# A nanobody against a bacterial BFN domain-containing protein

The starting design was a 122-residue nanobody resting against strands and helices of a bacterial BFN domain-containing protein.

Target: MYIQMKVAGLTLDSSSNTPVLLLRDEAEKHLVPIWIGIVEASAIATELEKIPIARPMTHDLIKSVVVALGATVERVEVTDLRDNTYYAAIHMRTAQGVHVIDARPSDAIALALRAGANIFVEERVIEKSTRGGESPHSGSSDKDKWTEFLESLDPEDFGKYKM

Starting nanobody: QVQLVESGGGVVQAGGSLRLSCAASGSTFSINAMAWYRQAPGNVRRLVAAIFVLDDRTNYEDSVRGRFTISRDNAENTVSLQMNSLKPEDTAIYYCNVERNNFNLGKKVNSWGQGTQVTVSS

In silico complex, binder last:
């Protein structure tokens, strides 16, 4: 029913300029792309890169509250994909038992990374993502998208541009 | 930051083959695309081939289509360029390129290797 997955990366859908969270199983047989917002992408990137921050951000605060209340993030699940919307659940253990909290996948995963919790994806979500993960693009050719993407190179990263 | 190490260049006779490799290390989780460029003497650096991380879609310069194959290894963060049926016109310095996002600053960042020489003799 559920497959354990890891965050494989955080990339960009160049056709929409939308961040894409990539999940992959240990066998590397499945890839689940999840389109997320820029704020949530920043939260995930911060934890993946271990970027030092001066003050706790929202997802750091959520983890701190969970710990202060004596709870544990047991696991997170991506539970469903309906009408291009992904659904997730946070399984939180307290002294009273396990509580299942509805969440966006981006927020659930941002919390899971901070808490060291495993990430699971329902098999039907994987199947829908594989078929529905075909390009959402319109009539632009692959060459046109490629050219636009690379022509946006930042000269500062390259030094003097002539190269 | 991302550091790139290229290998596999050298001297080969026309019709021969070479395989270039580029290993990325550092902040590699946010890579959007990996690519190879080349620069012949007296010319500007030009795109040869690219591969997108999202869907492994590839694109090639017309002059190398069918002869060169770009591929990547997710586990190793490595991009390779298999170059077959090499021609003297393929002689150039080949550069590895990686484009990634800095989602905290909302900007794209490009990293380049130092280049590896490919020389195709007649």
């Amino acid at each position: 029913m559920y497959i354990q997955m890891k965050v494989a990366g955080l990339t960009l859908d160049s056709s929409s300029n939308t961040p894409v969270l990539l999940l992959r199983d240990e066998a590397e047989k499945h890839l689940v792309p999840i389109w997320i917002g820029i704020v949530e992408a920043s939260a995930i990137a911060t934890e993946l890169e271990k970027i030092p921050i001066a003050r706790p951000m929202t997802h750091d605060l959520i983890k701190s509250v969970v710990v202060a209340l004596g709870a544990t993030v047991e696991r997170v699940e991506v539970t469903d994909l309906r009408d291009n919307t992904y659904y997730a659940a946070i399984h939180m253990r307290t002294a009273q038992g396990v509580h299942v909290i509805d969440a966006r996948p981006s927020d659930a995963i941002a919390l899971a990374l901070r808490a060291g919790a495993n990430i699971f994806v329902e098999e039907r979500v994987i199947e829908k993502s594989t078929r529905g993960g075909e390009s959402p693009h319109s009539g632009s050719s692959d060459k046109d998208k490629w050219t636009e993407f690379l022509e946006s190179l930042d000269p500062e990263d390259f030094g003097k541009y002539k190269m | 930051q991302v550091q790139l190490v290229e290998s596999g260049g050298g001297v080969v006779q026309a019709g021969g083959s070479l395989r270039l490799s580029c290993a990325a290390s550092g902040s590699t989780f946010s890579i959007n695309a990996m690519a190879w460029y080349r620069q012949a003497p007296g010319n500007v650096r030009r795109l040869v081939a690219a591969i997108f991380v999202l869907d492994d879609r590839t694109n090639y310069e017309d002059s190398v289509r069918g002869r060169f194959t770009i591929s990547r290894d997710n586990a190793e963060n490595t991009v390779s360029l298999q170059m077959n049926s090499l021609k003297p016109e393929d002689t150039a310095i080949y550069y590895c390129n990686v484009e990634r996002n800095n989602f905290n600053l909302g900007k794209k960042v490009n990293s380049w290797g130092q280049g590896t020489q490919v020389t195709v003799s007649s």

Nothing was measured in a lab: both the structures and the effect of each mutation were computed. Numbering is sequential along each chain, with no antibody scheme.

The nanobody's CDR1 hydrogen-bonded along the target strand carrying Leu10, Thr11 and Leu12, while CDR3 reached between that strand and the helix bearing Ala41 and Ala45. CDR2 and the framework met the target's Trp146, Phe149 and Phe158. Each round mutated the running best, initially this design.

## CDR3 and CDR2 against the helices

Round 1, F103M in CDR3, gave a poorer predicted binder. Phe103 had sat among target Leu10, Pro19, Ile38, Ala41 and Ala45. Methionine added Thr11 but lost Ile38, suggesting that a flexible chain filled this hydrophobic pocket less well than a ring.

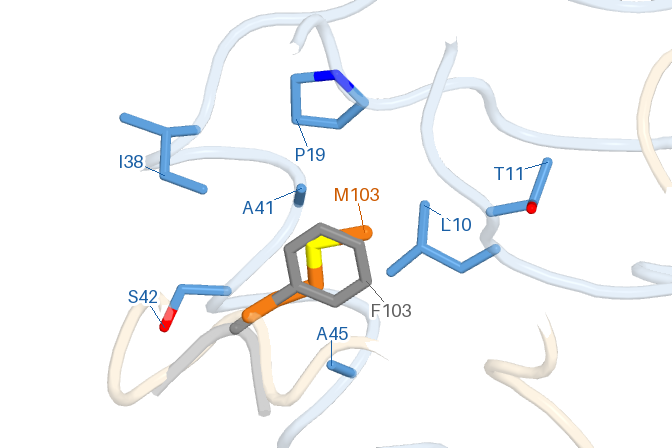
F103M among target Leu10, Pro19, Ile38, Ala41 and Ala45, with the old side chain gray, the new one orange and the target blue. The close-ups each come from a single predicted structure, whose polar contacts are dashed; the text follows the consensus of the predictions, so the two can differ.

With F52L in CDR2, round 2 increased predicted affinity and became the running best. Phe52 had touched target Trp146 and Phe149; leucine kept only Phe149, while binder Asn110 and Trp112 reached target Asp157. The smaller side chain may have let the surfaces settle differently.

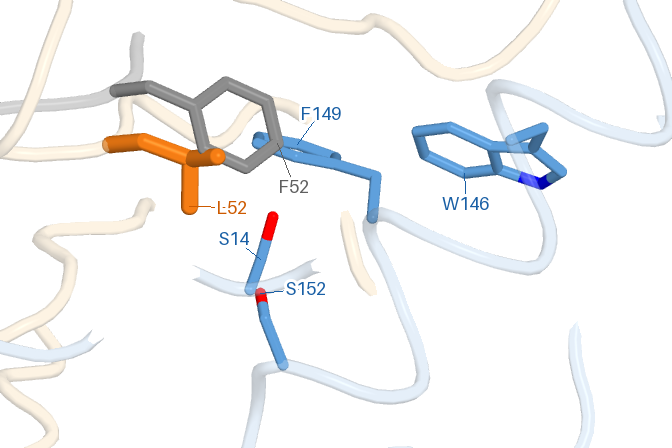
F52L beside target Trp146 and Phe149.

Round 3 paired N104D and N110H in CDR3, and computed binding went down. Asn104 had hydrogen-bonded to target Ser42 and Thr46, but aspartate held only Ser42. His110 traded a hydrogen bond with target Asp157 for one to the Ser152 backbone and contact with Leu153. Either exchange could have been responsible.

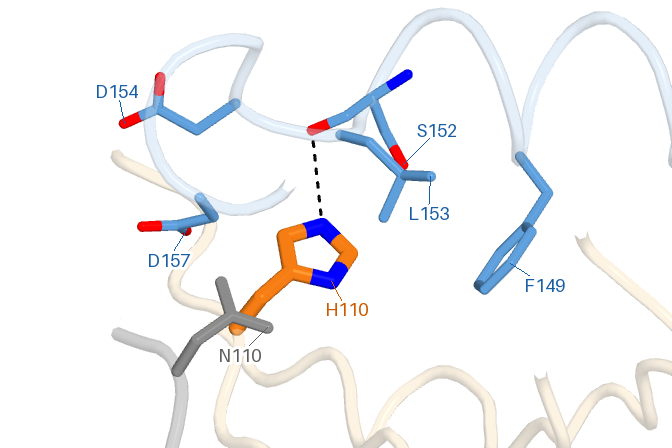
N110H near target Ser152, Leu153 and Asp157.

## CDR1 and the neighboring loops

Round 4 combined S30T and I31L in CDR1 with R57S in CDR2, which were predicted to improve binding and were carried forward. Positions 30 and 31 kept their hydrogen bonds to target Glu49 and Thr11. Arg57 had by then only grazed target Ser14, whereas serine hydrogen-bonded to Lys145. Removing a positive charge near that lysine may have helped, but the pose also shifted, bringing binder Leu52 against Lys145 and Trp146, and no mutation could be credited alone.

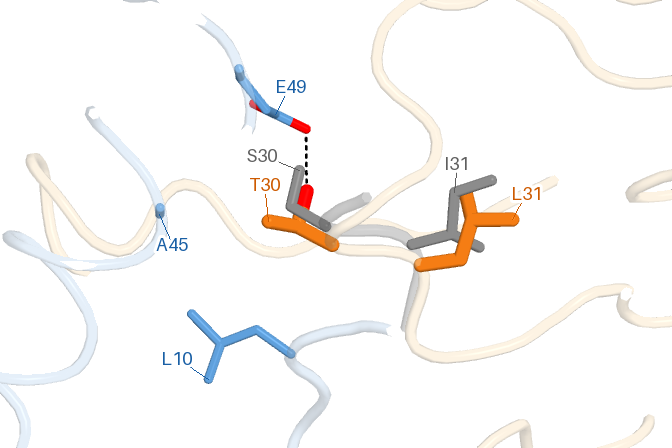
S30T and I31L with target Leu10, Ala45 and Glu49.

N104L in CDR3 left predicted affinity about level in round 5, so Asn104 stayed. Leucine replaced the hydrogen bonds to target Ser42 and Thr46 with contact to Ile51, perhaps an even trade of polar for hydrophobic interactions.

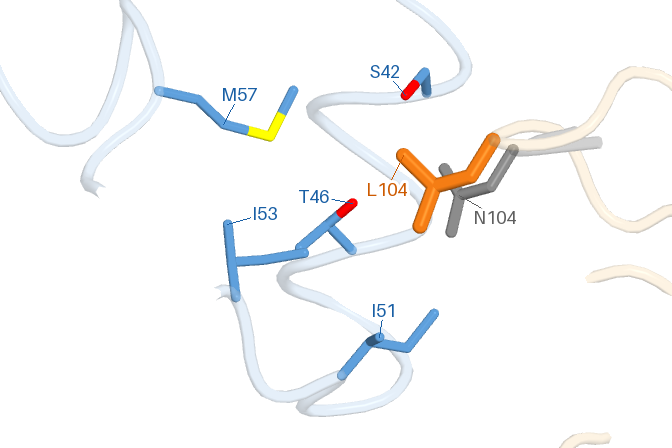
N104L near target Ser42, Thr46 and Ile51.

Round 6 tried F29R in CDR1 with N104F in CDR3; computed binding hardly moved, and neither was kept. Arg29 preserved the backbone pairing with target Leu10 and added hydrogen bonds to the Val7 and Ala8 backbone. Phe104 gave up its polar partners for target Ile53 and Met57, and binder Thr30 lost its bond to Glu49.

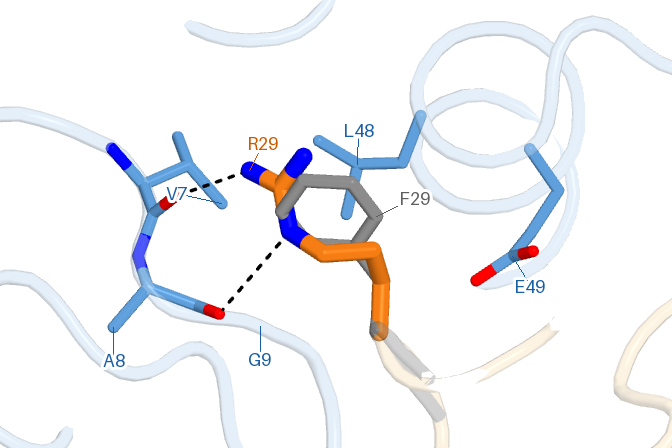
F29R with target Val7, Ala8, Leu48 and Glu49.

In round 7, S27K and L31I in CDR1 plus N59F in CDR2 made a comparable predicted binder and were set aside. Lys27 leaned on target Glu49, which serine had only brushed, while Ile31 and Phe59 kept the existing contacts with Thr11 and Trp146. Binder Arg100 gained a salt bridge to Glu49, possibly offset by Ser57 losing target Lys145.

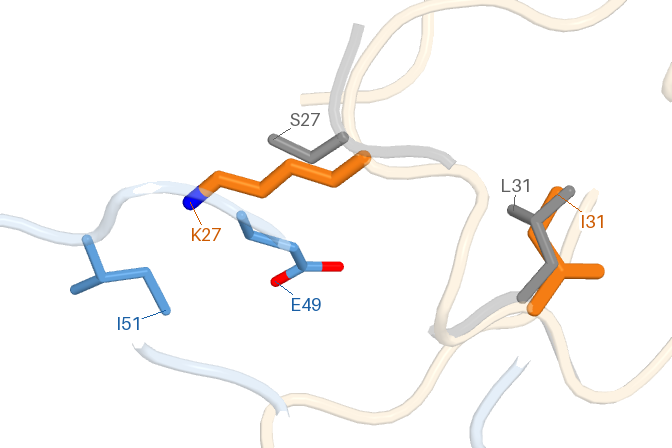
L31I and S27K with target Glu49 and Ile51.

Round 8 introduced L31P in CDR1, which was predicted to impair binding. The backbone bond to target Thr11 survived, but binder Phe29 lost its pairing with Leu10 and its contact with Leu48, and Thr30 let go of Glu49. Proline's constrained backbone probably bent the loop away from the strand.

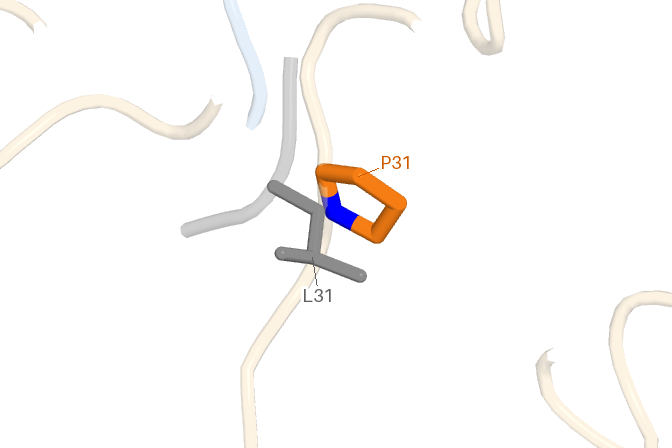
L31P in CDR1, with no target residue close enough to draw.

## CDR3 and CDR2 around the hydrophobic patches

Computed binding went up in round 9 with N101V and N110P in CDR3, and both entered the running best. Valine lay against target Leu12 as asparagine had, plausibly a better match for that nonpolar neighbor. Pro110 met target Tyr161, where Asn110 had only skimmed Ser152 and Leu153.

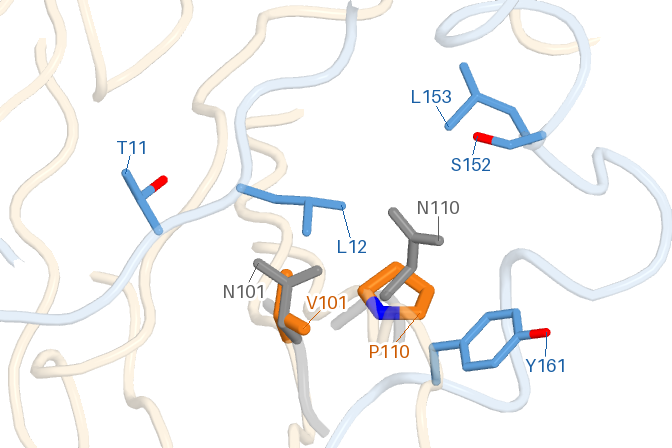
N110P and N101V with target Leu12, Ser152, Leu153 and Tyr161.

Round 10, N59L in CDR2, made no clear difference to predicted affinity and was dropped. Leucine extended asparagine's contact with target Trp146 to Phe149, Tyr161, Lys162 and Met163. Framework Tyr37 and Arg45 lost target Phe158, however, so contact may simply have been redistributed.

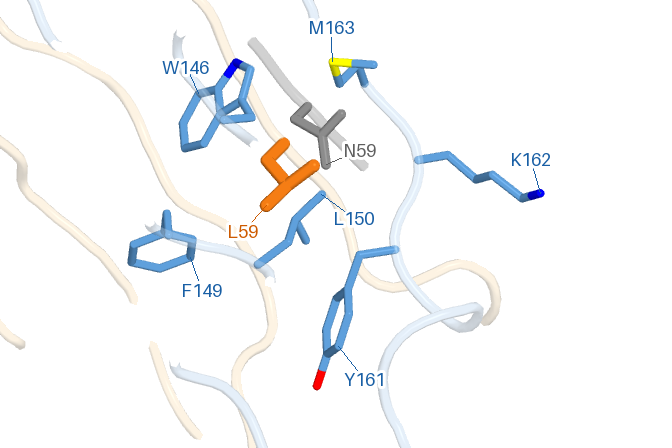
N59L among target Trp146, Phe149, Tyr161, Lys162 and Met163.

F103T in CDR3 made the nanobody a far poorer predicted binder in round 11. Of the target pocket that phenylalanine had occupied, threonine reached only Ala41. Together with the methionine result, this pointed to a need for broad hydrophobic bulk.

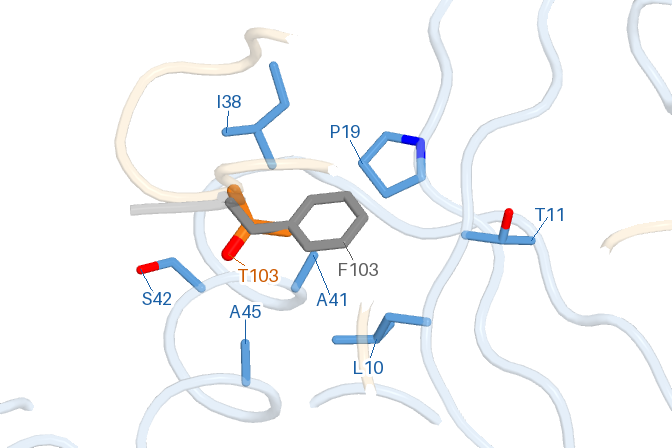
F103T among target Leu10, Pro19, Ile38, Ala41 and Ala45.

Round 12 brought S27A in CDR1 and N59R in CDR2, with computed binding essentially unchanged and neither retained. Alanine, like serine, scarcely reached target Glu49, and arginine lay against Trp146 as asparagine had. Position 59 seemed indifferent to quite varied chemistry.

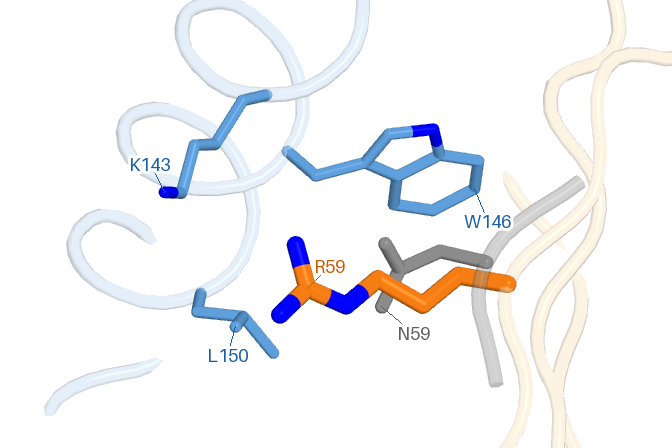
N59R near target Lys143, Trp146 and Leu150.

Predicted affinity decreased sharply in round 13, with L54S in CDR2 and K108I in CDR3. Leu54 had nestled against target Thr11, Asp13 and Val20, whereas serine made only glancing contacts. Position 108 was marginal with either side chain, making the lost leucine the likelier cause, though it was not tested alone.

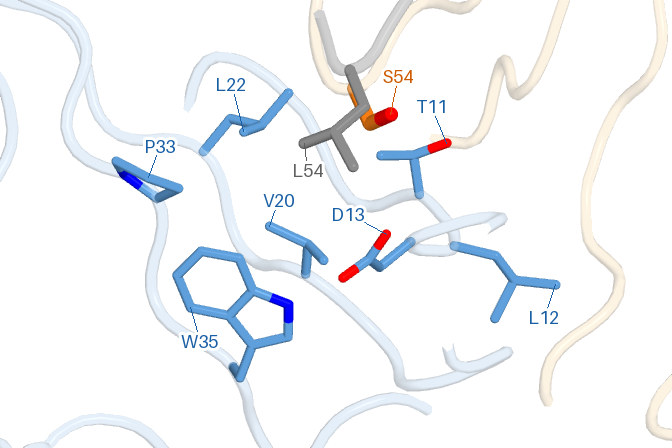
L54S near target Thr11, Asp13, Val20 and Leu22.

## The interface rim and the target strand

Round 14 tested T58S in CDR2 and S111Y in CDR3; predicted affinity held steady, and both were discarded. Thr58 had only brushed target Trp146, and neither Ser58 nor either residue at 111 made lasting contact, so there was probably little to gain or lose.

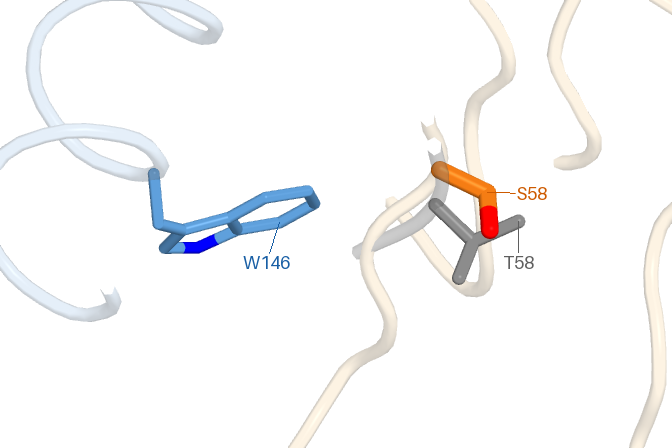
T58S near target Trp146.

Round 15 reverted a CDR3 position with P110N and gave a similar predicted binder, leaving proline in place. Asparagine lost target Tyr161 and found no steady partner. That this cost so little suggested Val101 had supplied most of the gain in round 9.

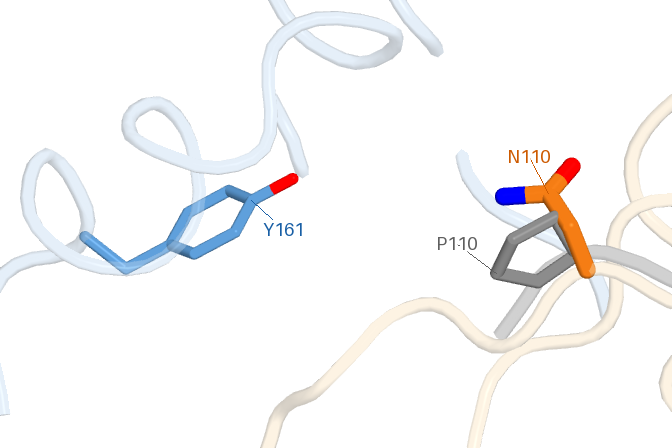
P110N near target Tyr161.

In round 16, L52I and L54D in CDR2 with P110L in CDR3 were predicted to impair binding severely. Ile52 kept target Trp146 but lost Phe149, and Leu110 exchanged Tyr161 for Leu153. Asp54 gained a salt bridge to target Arg131 and a hydrogen bond to the Ser14 backbone, but abandoned leucine's hydrophobic contacts and put negative charge beside Asp13. Position 54 was again suspect, though not isolated.

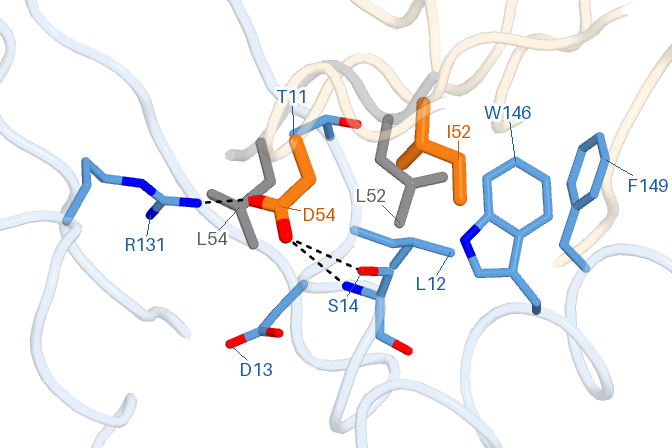
L54D and L52I with target Asp13, Ser14, Arg131, Trp146 and Phe149.

F29L and T30I in CDR1 left computed binding much the same in round 17 and were not adopted. Leu29 preserved phenylalanine's contacts with target Leu10 and Leu48, and Ile30 pressed against Leu10, Ala45 and Glu49 more fully than threonine had. Binder Asn32 lost its hydrogen bonds to Thr11 and Leu12, perhaps cancelling the benefit.

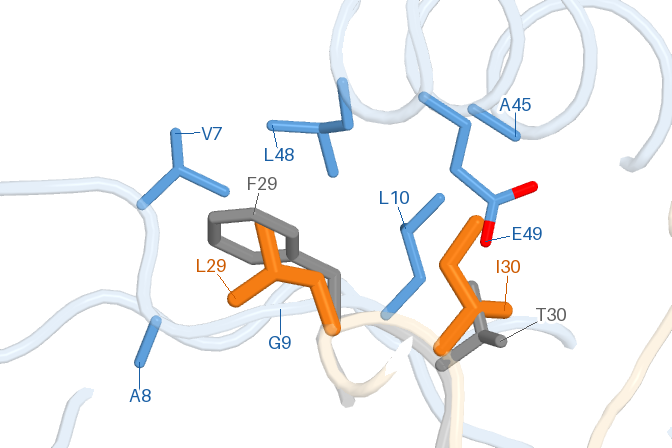
F29L and T30I with target Leu10, Ala45, Leu48 and Glu49.

## The whole interface

The overall best came from round 9 and carried S30T, I31L, F52L, R57S, N101V and N110P. It was a far better predicted binder than the start, with a confidently modelled interface.

Final nanobody: QVQLVESGGGVVQAGGSLRLSCAASGSTFTLNAMAWYRQAPGNVRRLVAAILVLDDSTNYEDSVRGRFTISRDNAENTVSLQMNSLKPEDTAIYYCNVERVNFNLGKKVPSWGQGTQVTVSS

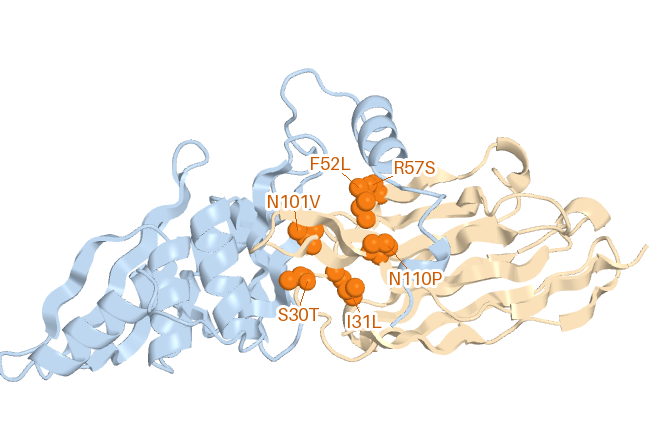
The final complex, with the target pale blue, the binder pale orange and side chains differing from the start as orange spheres.

For this target, the predictions favored a binder with an aromatic ring at 103, filling the pocket between target Leu10, Pro19, Ile38, Ala41 and Ala45, and a CDR1 backbone hydrogen-bonded along Leu10 and Thr11. They favored leucine at 52 against Trp146 and Phe149 and, on less direct evidence, leucine at 54 against Val20 and valine at 101 against Leu12. Serine at 57 suited target Lys145, though its own contribution was unresolved. Binder positions 27, 29, 59, 104 and 110 tolerated varied side chains, and extra contacts alone often brought no predicted gain. The changes to avoid were a smaller or more flexible residue at 103, proline at 31, and probably a small polar or acidic residue at 54.